A nanobody against a cyanobacterial nucleotidyltransferase

Target, a nucleotidyltransferase from Cyanophyceae: MRDYTERLKDIQEAITDIEKYAVRGEKAFFENELIQVWIIHHLQIIGEASSTIPESFTRLHSEIPWQDMKDFRNLVVHEYFRVNLDTVWSITQEEIPDLKQKINQILL

Starting nanobody, numbered sequentially along the chain: EVQLVESGGGVVQPGGSLRLSCVASRITDGIRMMAWYRQTPGNQRDWLATIMLSGSPTYADSVKGRFTVSRDNAKNTVYLQMNSLRPEDTALYYCRDELGGYWGQGTLVTVSS

Structure prediction before any mutation:
Amino acid sequence: MRDYTERLKDIQEAITDIEKYAVRGEKAFFENELIQVWIIHHLQIIGEASSTIPESFTRLHSEIPWQDMKDFRNLVVHEYFRVNLDTVWSITQEEIPDLKQKINQILL
Amino acid sequence: EVQLVESGGGVVQPGGSLRLSCVASRITDGIRMMAWYRQTPGNQRDWLATIMLSGSPTYADSVKGRFTVSRDNAKNTVYLQMNSLRPEDTALYYCRDELGGYWGQGTLVTVSS
Repeated sequence: MRDYTERLKDIQEAITDIEKYAVRGEKAFFENELIQVWIIHHLQIIGEASSTIPESFTRLHSEIPWQDMKDFRNLVVHEYFRVNLDTVWSITQEEIPDLKQKINQILL
Repeated sequence: EVQLVESGGGVVQPGGSLRLSCVASRITDGIRMMAWYRQTPGNQRDWLATIMLSGSPTYADSVKGRFTVSRDNAKNTVYLQMNSLRPEDTALYYCRDELGGYWGQGTLVTVSS
């Protein structure tokens, strides 16, 4: 099994974990710090996993926005800037569903 | 250190349109996750839109359908096309580098009859 397959599965699992609480809705997200931390943490997992996938693979799958995913790692790594929670919520609603479909297609 | 300069603000009648620009300089790897905000006196800055490096946009409900965010990566520039403007859209408009936490100085939009 190629090394990048395990990273794709890590991304797939992190997406599932985000969905676990994102389904509680926008109000729950903005009112519950534990949900906020949970979602941000799993976005970072996606970013870390995507950063280790070799370019030989990412060039073959340009349909995936690899740099956008790598940037998820930066959402919490640097304490000098705060990510707007509106941006975090928009990522879970607009980016994550599309990413889910694309990762699932590769792993089929 | 990234520098962001907004432009394109001005005075417009209700129902009118404006296009704002945000030019980034002193950037090594190009602009990535960028956003637009606005601020009225005495209030916090309100998020309006975010655009990913891929060009994927998201919008606050208050501007969805009226505002369009876009980017020109070759020019390190992000745009906000504002249509069907209302007096409530009067504000100081800022762009932000979401990953670096850098703000521009803002450009004033006034919508008055």

The site was largely helical and rich in acidic residues. The target's Gln67, Asp68 and Asp71 faced the binder's CDR1 and CDR2, its Thr87, Ser90, Glu94 and Glu95 faced CDR2, and its Asn84 and Asp86 met framework residues Tyr37 and Trp47. Nothing was measured at the bench, and every structure and outcome here is a computed prediction. All edits were to the binder, each step starting from the running best.

Step 1 combined Ser56Gly and Glu98Ser. Ser56 had hydrogen-bonded to the target's Glu95, while Glu98 grazed its Asn84 and Thr87. Predicted binding dropped sharply. No reliable pose emerged, so the lost serine hydroxyl was only one possible cause.

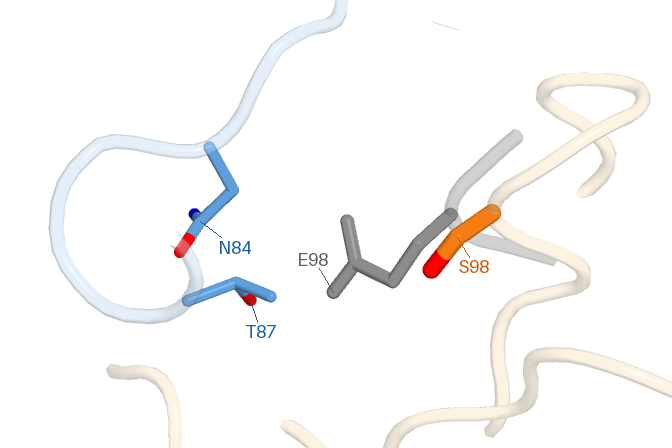
Glu98Ser near Asn84 and Thr87, with the old side chain gray, the new one orange and target residues blue. Here and below, any dashes link polar atoms that lie close in one sampled model; the text goes by what most predictions agree on, which may be fewer bonds.

Step 2 introduced Met33Tyr, Arg96Asp and Glu98Thr. Met33 had rested on the target's Leu75, Arg96 had hydrogen-bonded to its Arg82 backbone, and Glu98 made only glancing contact. Under these edits, modelled binding was much worse. The complex could not be placed with confidence, although a charge reversal at 96 plausibly suited this acidic site poorly.

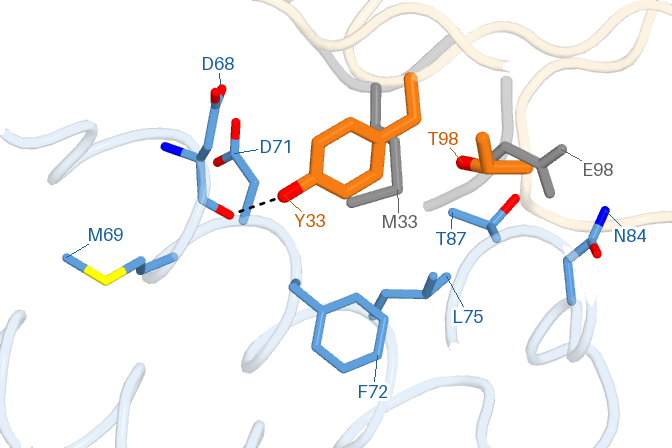
Met33Tyr and Glu98Thr, with target residues including Leu75, Asn84 and Thr87.

Step 3 paired Ser56Lys with Gly100Arg, replacing the serine bonded to the target's Glu95 and a glycine without steady contacts. The predicted result was improved binding, and both edits entered the running best. Lys56 lay against the target's Glu94, hydrogen-bonded to its backbone and formed a salt bridge with target Asp98, whereas Arg100 merely brushed Phe81. A long cation reaching an acidic patch seemed the likelier explanation, though neither edit was tested alone.

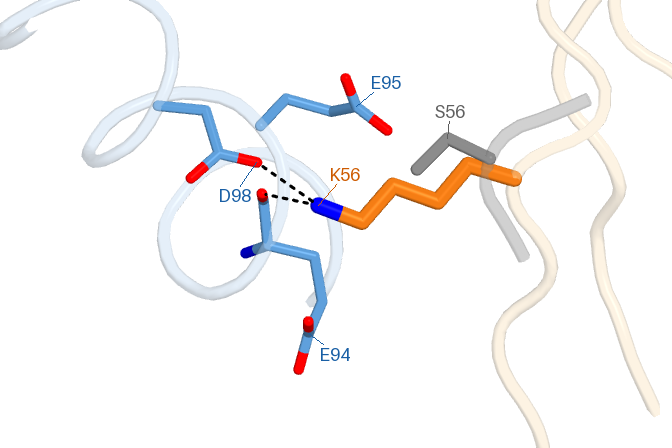
Ser56Lys beside the target's Glu94, Glu95 and Asp98.

Step 4 made Arg32Ala, Arg96Thr and Leu99Phe. Arg32 had packed against the target's Gln67 and Asp71, forming a salt bridge with the latter. Arg96 had bonded to the target's Arg82 backbone, and Leu99 had touched its Asp71 and Asn74. Computed binding fell steeply. There was no dependable pose to inspect, but alanine could not have kept the salt bridge.

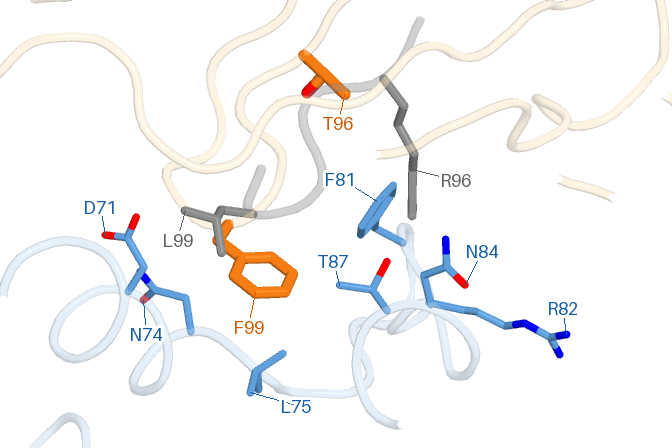
Leu99Phe and Arg96Thr, with the target's Asp71, Asn74 and Arg82 among the residues drawn.

Step 5 brought Ser54Gly and Arg100Lys. Ser54 had hydrogen-bonded to the target's Asp68 through both backbone and side chain, and Arg100 had skimmed its Phe81. Binding was predicted to be far worse. Gly54 kept only the backbone bond, Lys100 grazed the target's Arg82, and the pose shifted, separating the binder's Thr58 from target Glu94. The missing hydroxyl may have loosened CDR2.

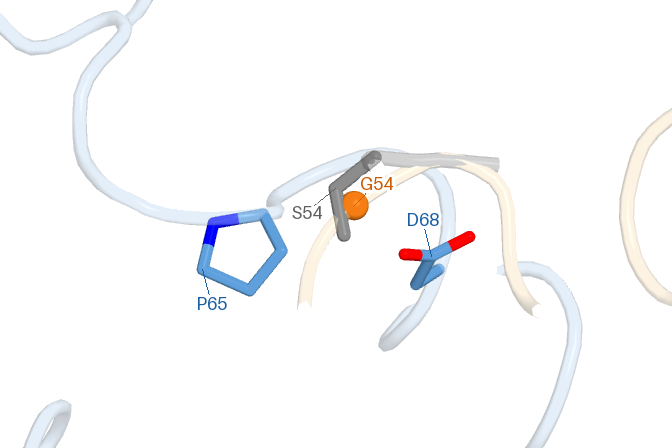
Ser54Gly with the target's Pro65 and Asp68.

Step 6 tested Ser54Arg alone, at the same serine doubly bonded to the target's Asp68. The prediction came out as poorer binding. Arg54 retained the backbone bond but reached toward the target's Pro65 and Ser62 backbone. In the shifted pose, binder Thr50 lost its bond to Thr87, and binder Lys56 exchanged Asp98 for Glu94 as its salt-bridge partner. Asp68 apparently favored a short hydroxyl over a long cation here.

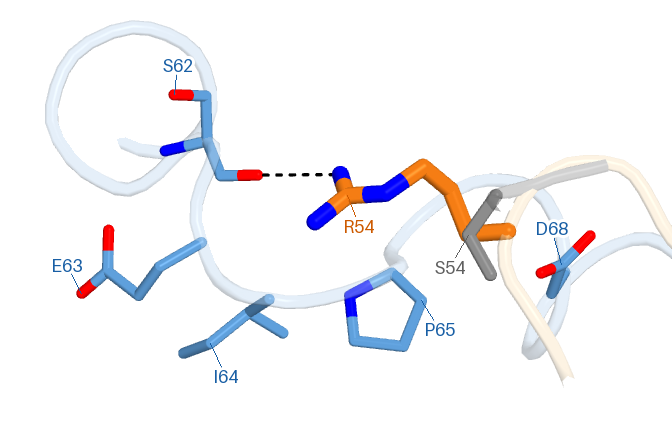
Ser54Arg with the target's Ser62, Pro65 and Asp68.

Step 7 joined Arg32Tyr to Glu98Gly. Arg32 had held the salt bridge to the target's Asp71, and Glu98 had lightly touched its Asn84 and Thr87. Modelled binding declined severely. No trustworthy pose was found, and either the lost positive charge or a more flexible CDR3 could have contributed.

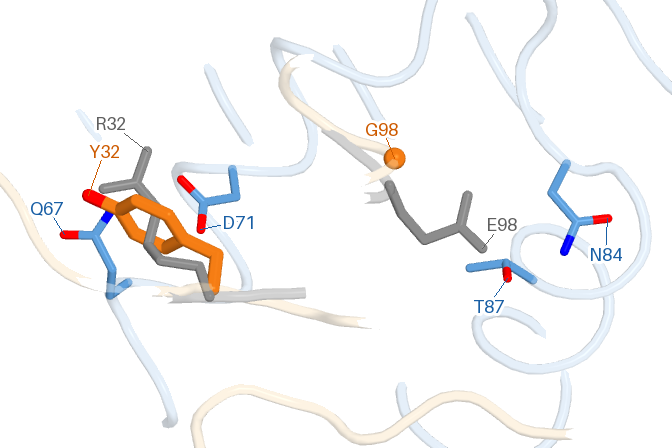
Arg32Tyr and Glu98Gly laid onto the earlier pose, with the target's Gln67, Asp71, Asn84 and Thr87.

Step 8 was Met52His, at a CDR2 methionine lying against the target's Asp68. Under this edit, predicted binding was worse. His52 instead met the target's Ser90, Glu94 and Glu95, hydrogen-bonding to the last. The binder moved, its Arg32 no longer packing on Gln67 and Asp71 and its Thr50 losing the bond to Thr87. The polar ring seemed to win its new partners at the cost of established ones.

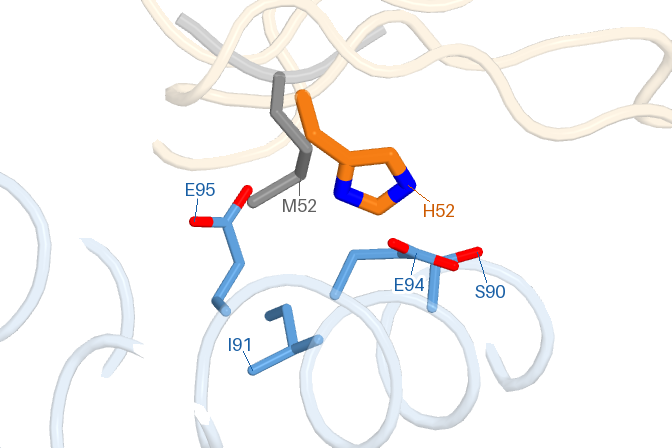
Met52His, with the old binder laid onto the new pose, near the target's Ser90, Ile91, Glu94 and Glu95.

Step 9 was Leu53Tyr. Leu53 had packed against the target's Gln67 and made a backbone hydrogen bond to its Asp68. The computed outcome was improved binding, and the edit was carried forward. Tyr53 kept the same partners, so the contacts did not explain the gain, though a broad ring may have covered the glutamine better.

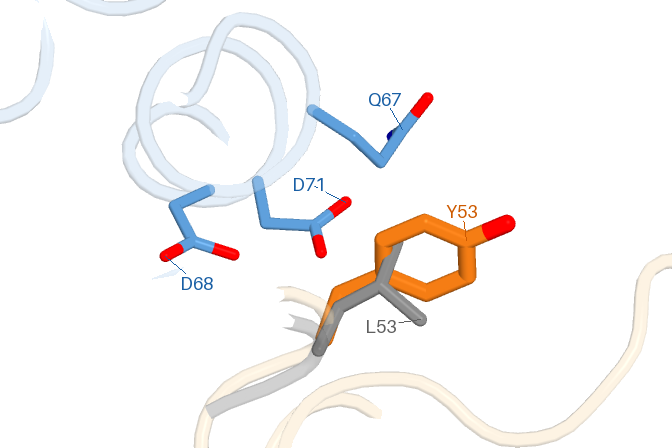
Leu53Tyr with the target's Gln67, Asp68 and Asp71.

Step 10 was Leu99Arg, at the CDR3 leucine touching the target's Asp71 and Asn74. Predicted binding fell. Arg99 still met Asp71 but came close to the target's Arg73, and the binder's Glu98 lost a hydrogen bond to Thr87. Repulsion between the two arginines was a likely cause.

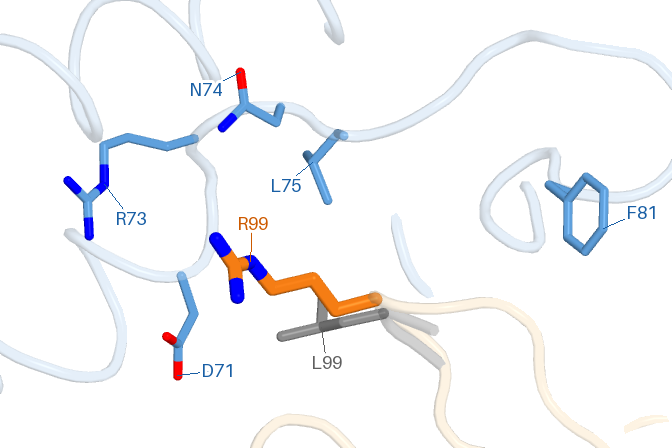
Leu99Arg with the target's Asp71, Arg73 and Asn74.

Step 11 combined Met33Ile and Met52His. Met33 had contacted the target's Leu75, and Met52 its Asp68 and Ile91. Binding was expected to be much worse. Ile33 settled on Ile91, His52 again turned to Ser90, Glu94 and Glu95, and the binder's Arg32 traded its Asp71 salt bridge for one with Asp68. The displacement resembled that of step 8, pointing toward the histidine.

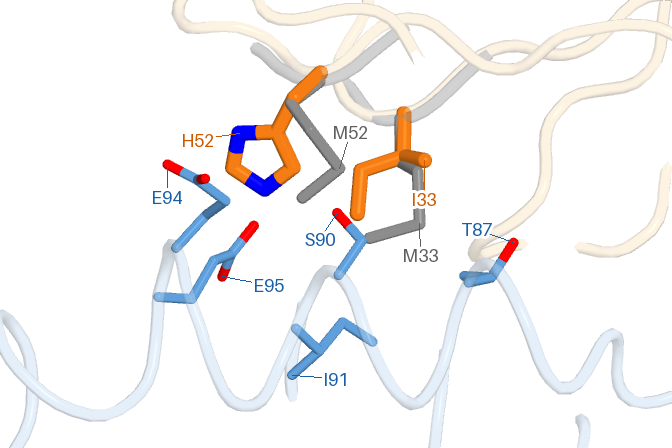
Met52His and Met33Ile, with the old binder laid onto the new pose, near the target's Ser90, Ile91, Glu94 and Glu95.

Step 12 applied Met33Ile, Met52His and Thr58Ser. The methionines had touched the target's Leu75, Asp68 and Ile91 as before, while Thr58 had bonded to its Ser90 and packed against Ser90 and Glu94. The forecast was far poorer binding. Ile33 again met Ile91, His52 bonded to Ser90 and Glu95, and Ser58 scarcely reached Ser90. The binder's Arg32 once more abandoned Asp71, suggesting that a smaller residue at 58 did not make the histidine acceptable.

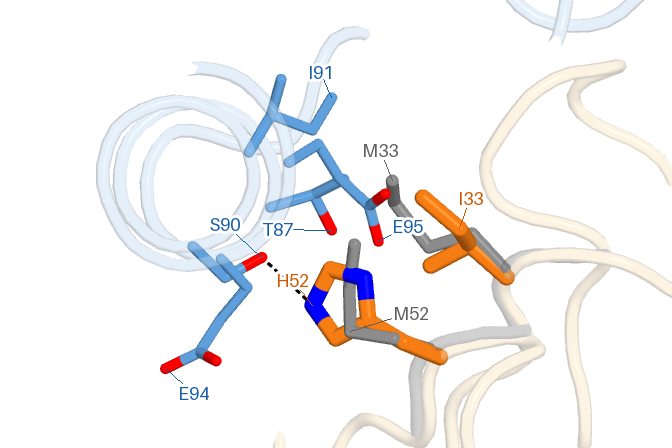
Met52His and Met33Ile, with the old binder laid onto the new pose, beside the target's Thr87, Ser90, Ile91 and Glu95.

Step 13 made Met33Ile, Lys56Arg and Thr58Ser. Met33 had lain on the target's Leu75, Lys56 on its Glu94 with a bond to that backbone, and Thr58 on Ser90 and Glu94. Predicted binding rose, and all three edits joined the running best. Ile33 packed against Asp71 and Ser58 kept the hydrogen bond to Ser90. Arg56 retained the backbone bond and formed salt bridges with the target's Glu95 and Asp98, despite its nearby Lys102. The broad guanidinium group plausibly suited this acidic cluster, although its contribution was not isolated.

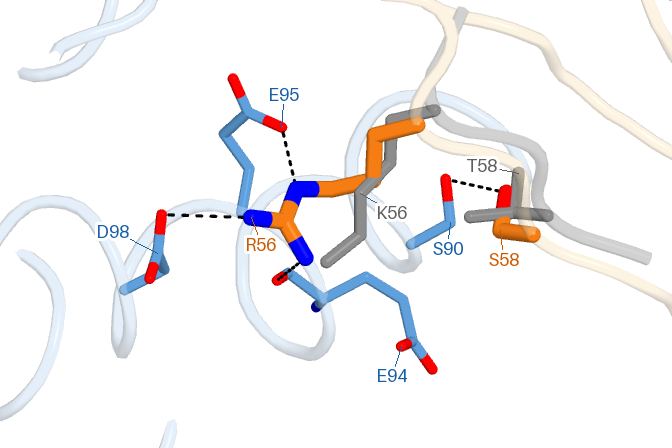
Lys56Arg and Thr58Ser with the target's Ser90, Glu94, Glu95 and Asp98.

Step 14 was Arg96Ile, at an arginine that by then only skimmed the target's Phe81, Arg82 and Asn84. Modelled binding was essentially unaffected, and the edit was not kept. Ile96 just reached Asn84, suggesting that this position contributed little in the running best.

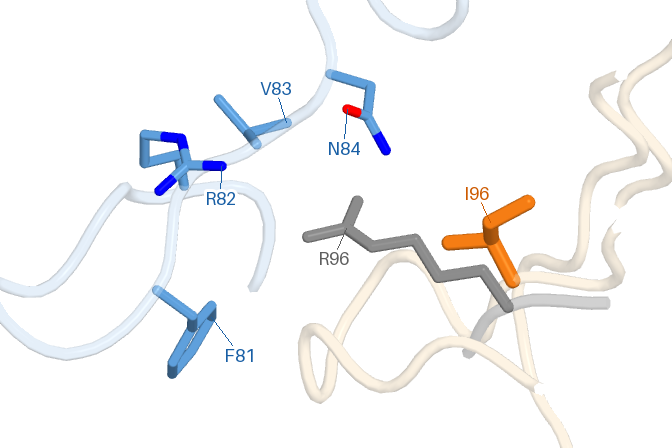
Arg96Ile with the target's Phe81, Arg82 and Asn84.

Step 15 paired Tyr53Arg with Ser58Tyr. Tyr53 had contacted the target's Gln67 and Asp68, and Ser58 had bonded to its Ser90. The calculation gave much poorer binding. Arg53 formed a salt bridge with Asp71, and Tyr58 spread over Ser90, Ile91, Glu94 and Glu95. The pose shifted, parting binder Arg32 from Asp71 and binder Tyr37 from Asn84. Competition between the arginines, bulk at 58, or both may have been responsible.

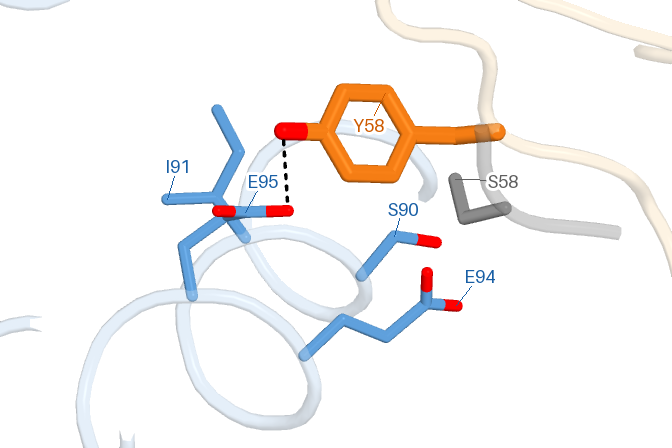
Ser58Tyr with the target's Ser90, Ile91, Glu94 and Glu95.

Step 16 introduced Arg56Tyr, Glu98Asp and Leu99Lys. Arg56 had bridged the target's Glu95 and Asp98, Glu98 had bonded to its Thr87, and Leu99 had packed against its Asp71, Asn74 and Leu75. Computed binding dropped heavily. Tyr56 kept the packing and backbone bond but neither salt bridge, the binder's new Asp98 still bonded to Thr87, and Lys99 retained only Asn74. Lost charge pairing and reduced CDR3 packing were both plausible causes.

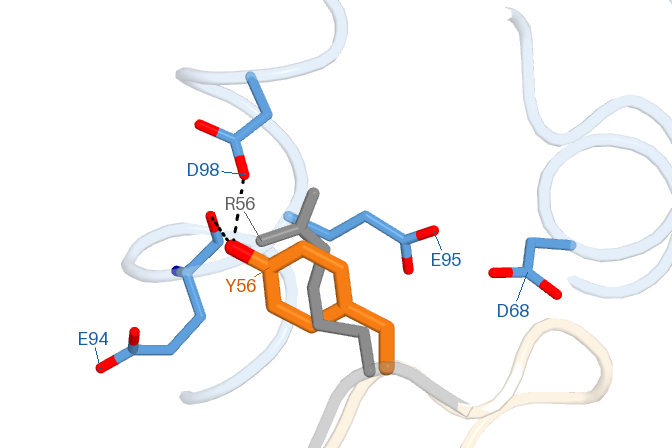
Arg56Tyr with the target's Glu94, Glu95 and Asp98.

Step 17 was Thr50Phe, at a threonine that packed against and hydrogen-bonded to the target's Thr87. Under this edit, predicted binding was worse. Phe50 covered Thr87, Ser90 and Ile91 without the hydrogen bond, and binder Arg56 lost its salt bridge to target Asp98. The added nonpolar contact apparently did not repay these polar losses.

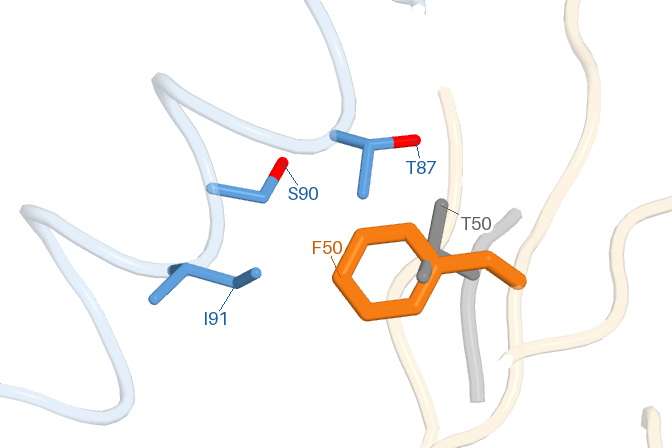
Thr50Phe with the target's Thr87, Ser90 and Ile91.

The best design overall came from step 13 and differed from the start by Met33Ile, Leu53Tyr, Ser56Arg, Thr58Ser and Gly100Arg. It was predicted to bind far better than the starting nanobody, with a confidently modelled interface.

Final nanobody: EVQLVESGGGVVQPGGSLRLSCVASRITDGIRIMAWYRQTPGNQRDWLATIMYSGRPSYADSVKGRFTVSRDNAKNTVYLQMNSLRPEDTALYYCRDELRGYWGQGTLVTVSS

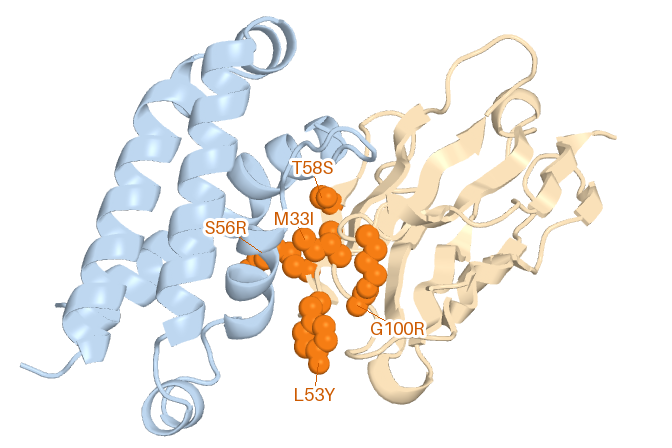
The final complex, with the target pale blue, the binder pale orange and side chains that differ from the start as orange spheres.

For this target, the predictions favored an interface carried mainly by CDR2, with positive charge in particular places. Binder position 56 suited a long cation facing the target's Glu94, Glu95 and Asp98, and Arg32 appeared to anchor the other side at Asp71, though it was never changed alone. Small hydroxyl side chains suited binder positions 50, 54 and 58, bonding to the target's Thr87, Asp68 and Ser90 respectively. Packing was best served by methionine at 52, tyrosine at 53 and leucine at 99, with the binder's Tyr37 and Trp47 resting against the target's Asn84 and Asp86.

The predictions disfavored histidine at binder position 52, phenylalanine at 50, and arginine at 54 or at 99, where it approached the target's Arg73. An acidic site thus did not reward positive charge everywhere, and new contacts generally failed to help when they displaced the existing hydrogen bonds and salt bridges.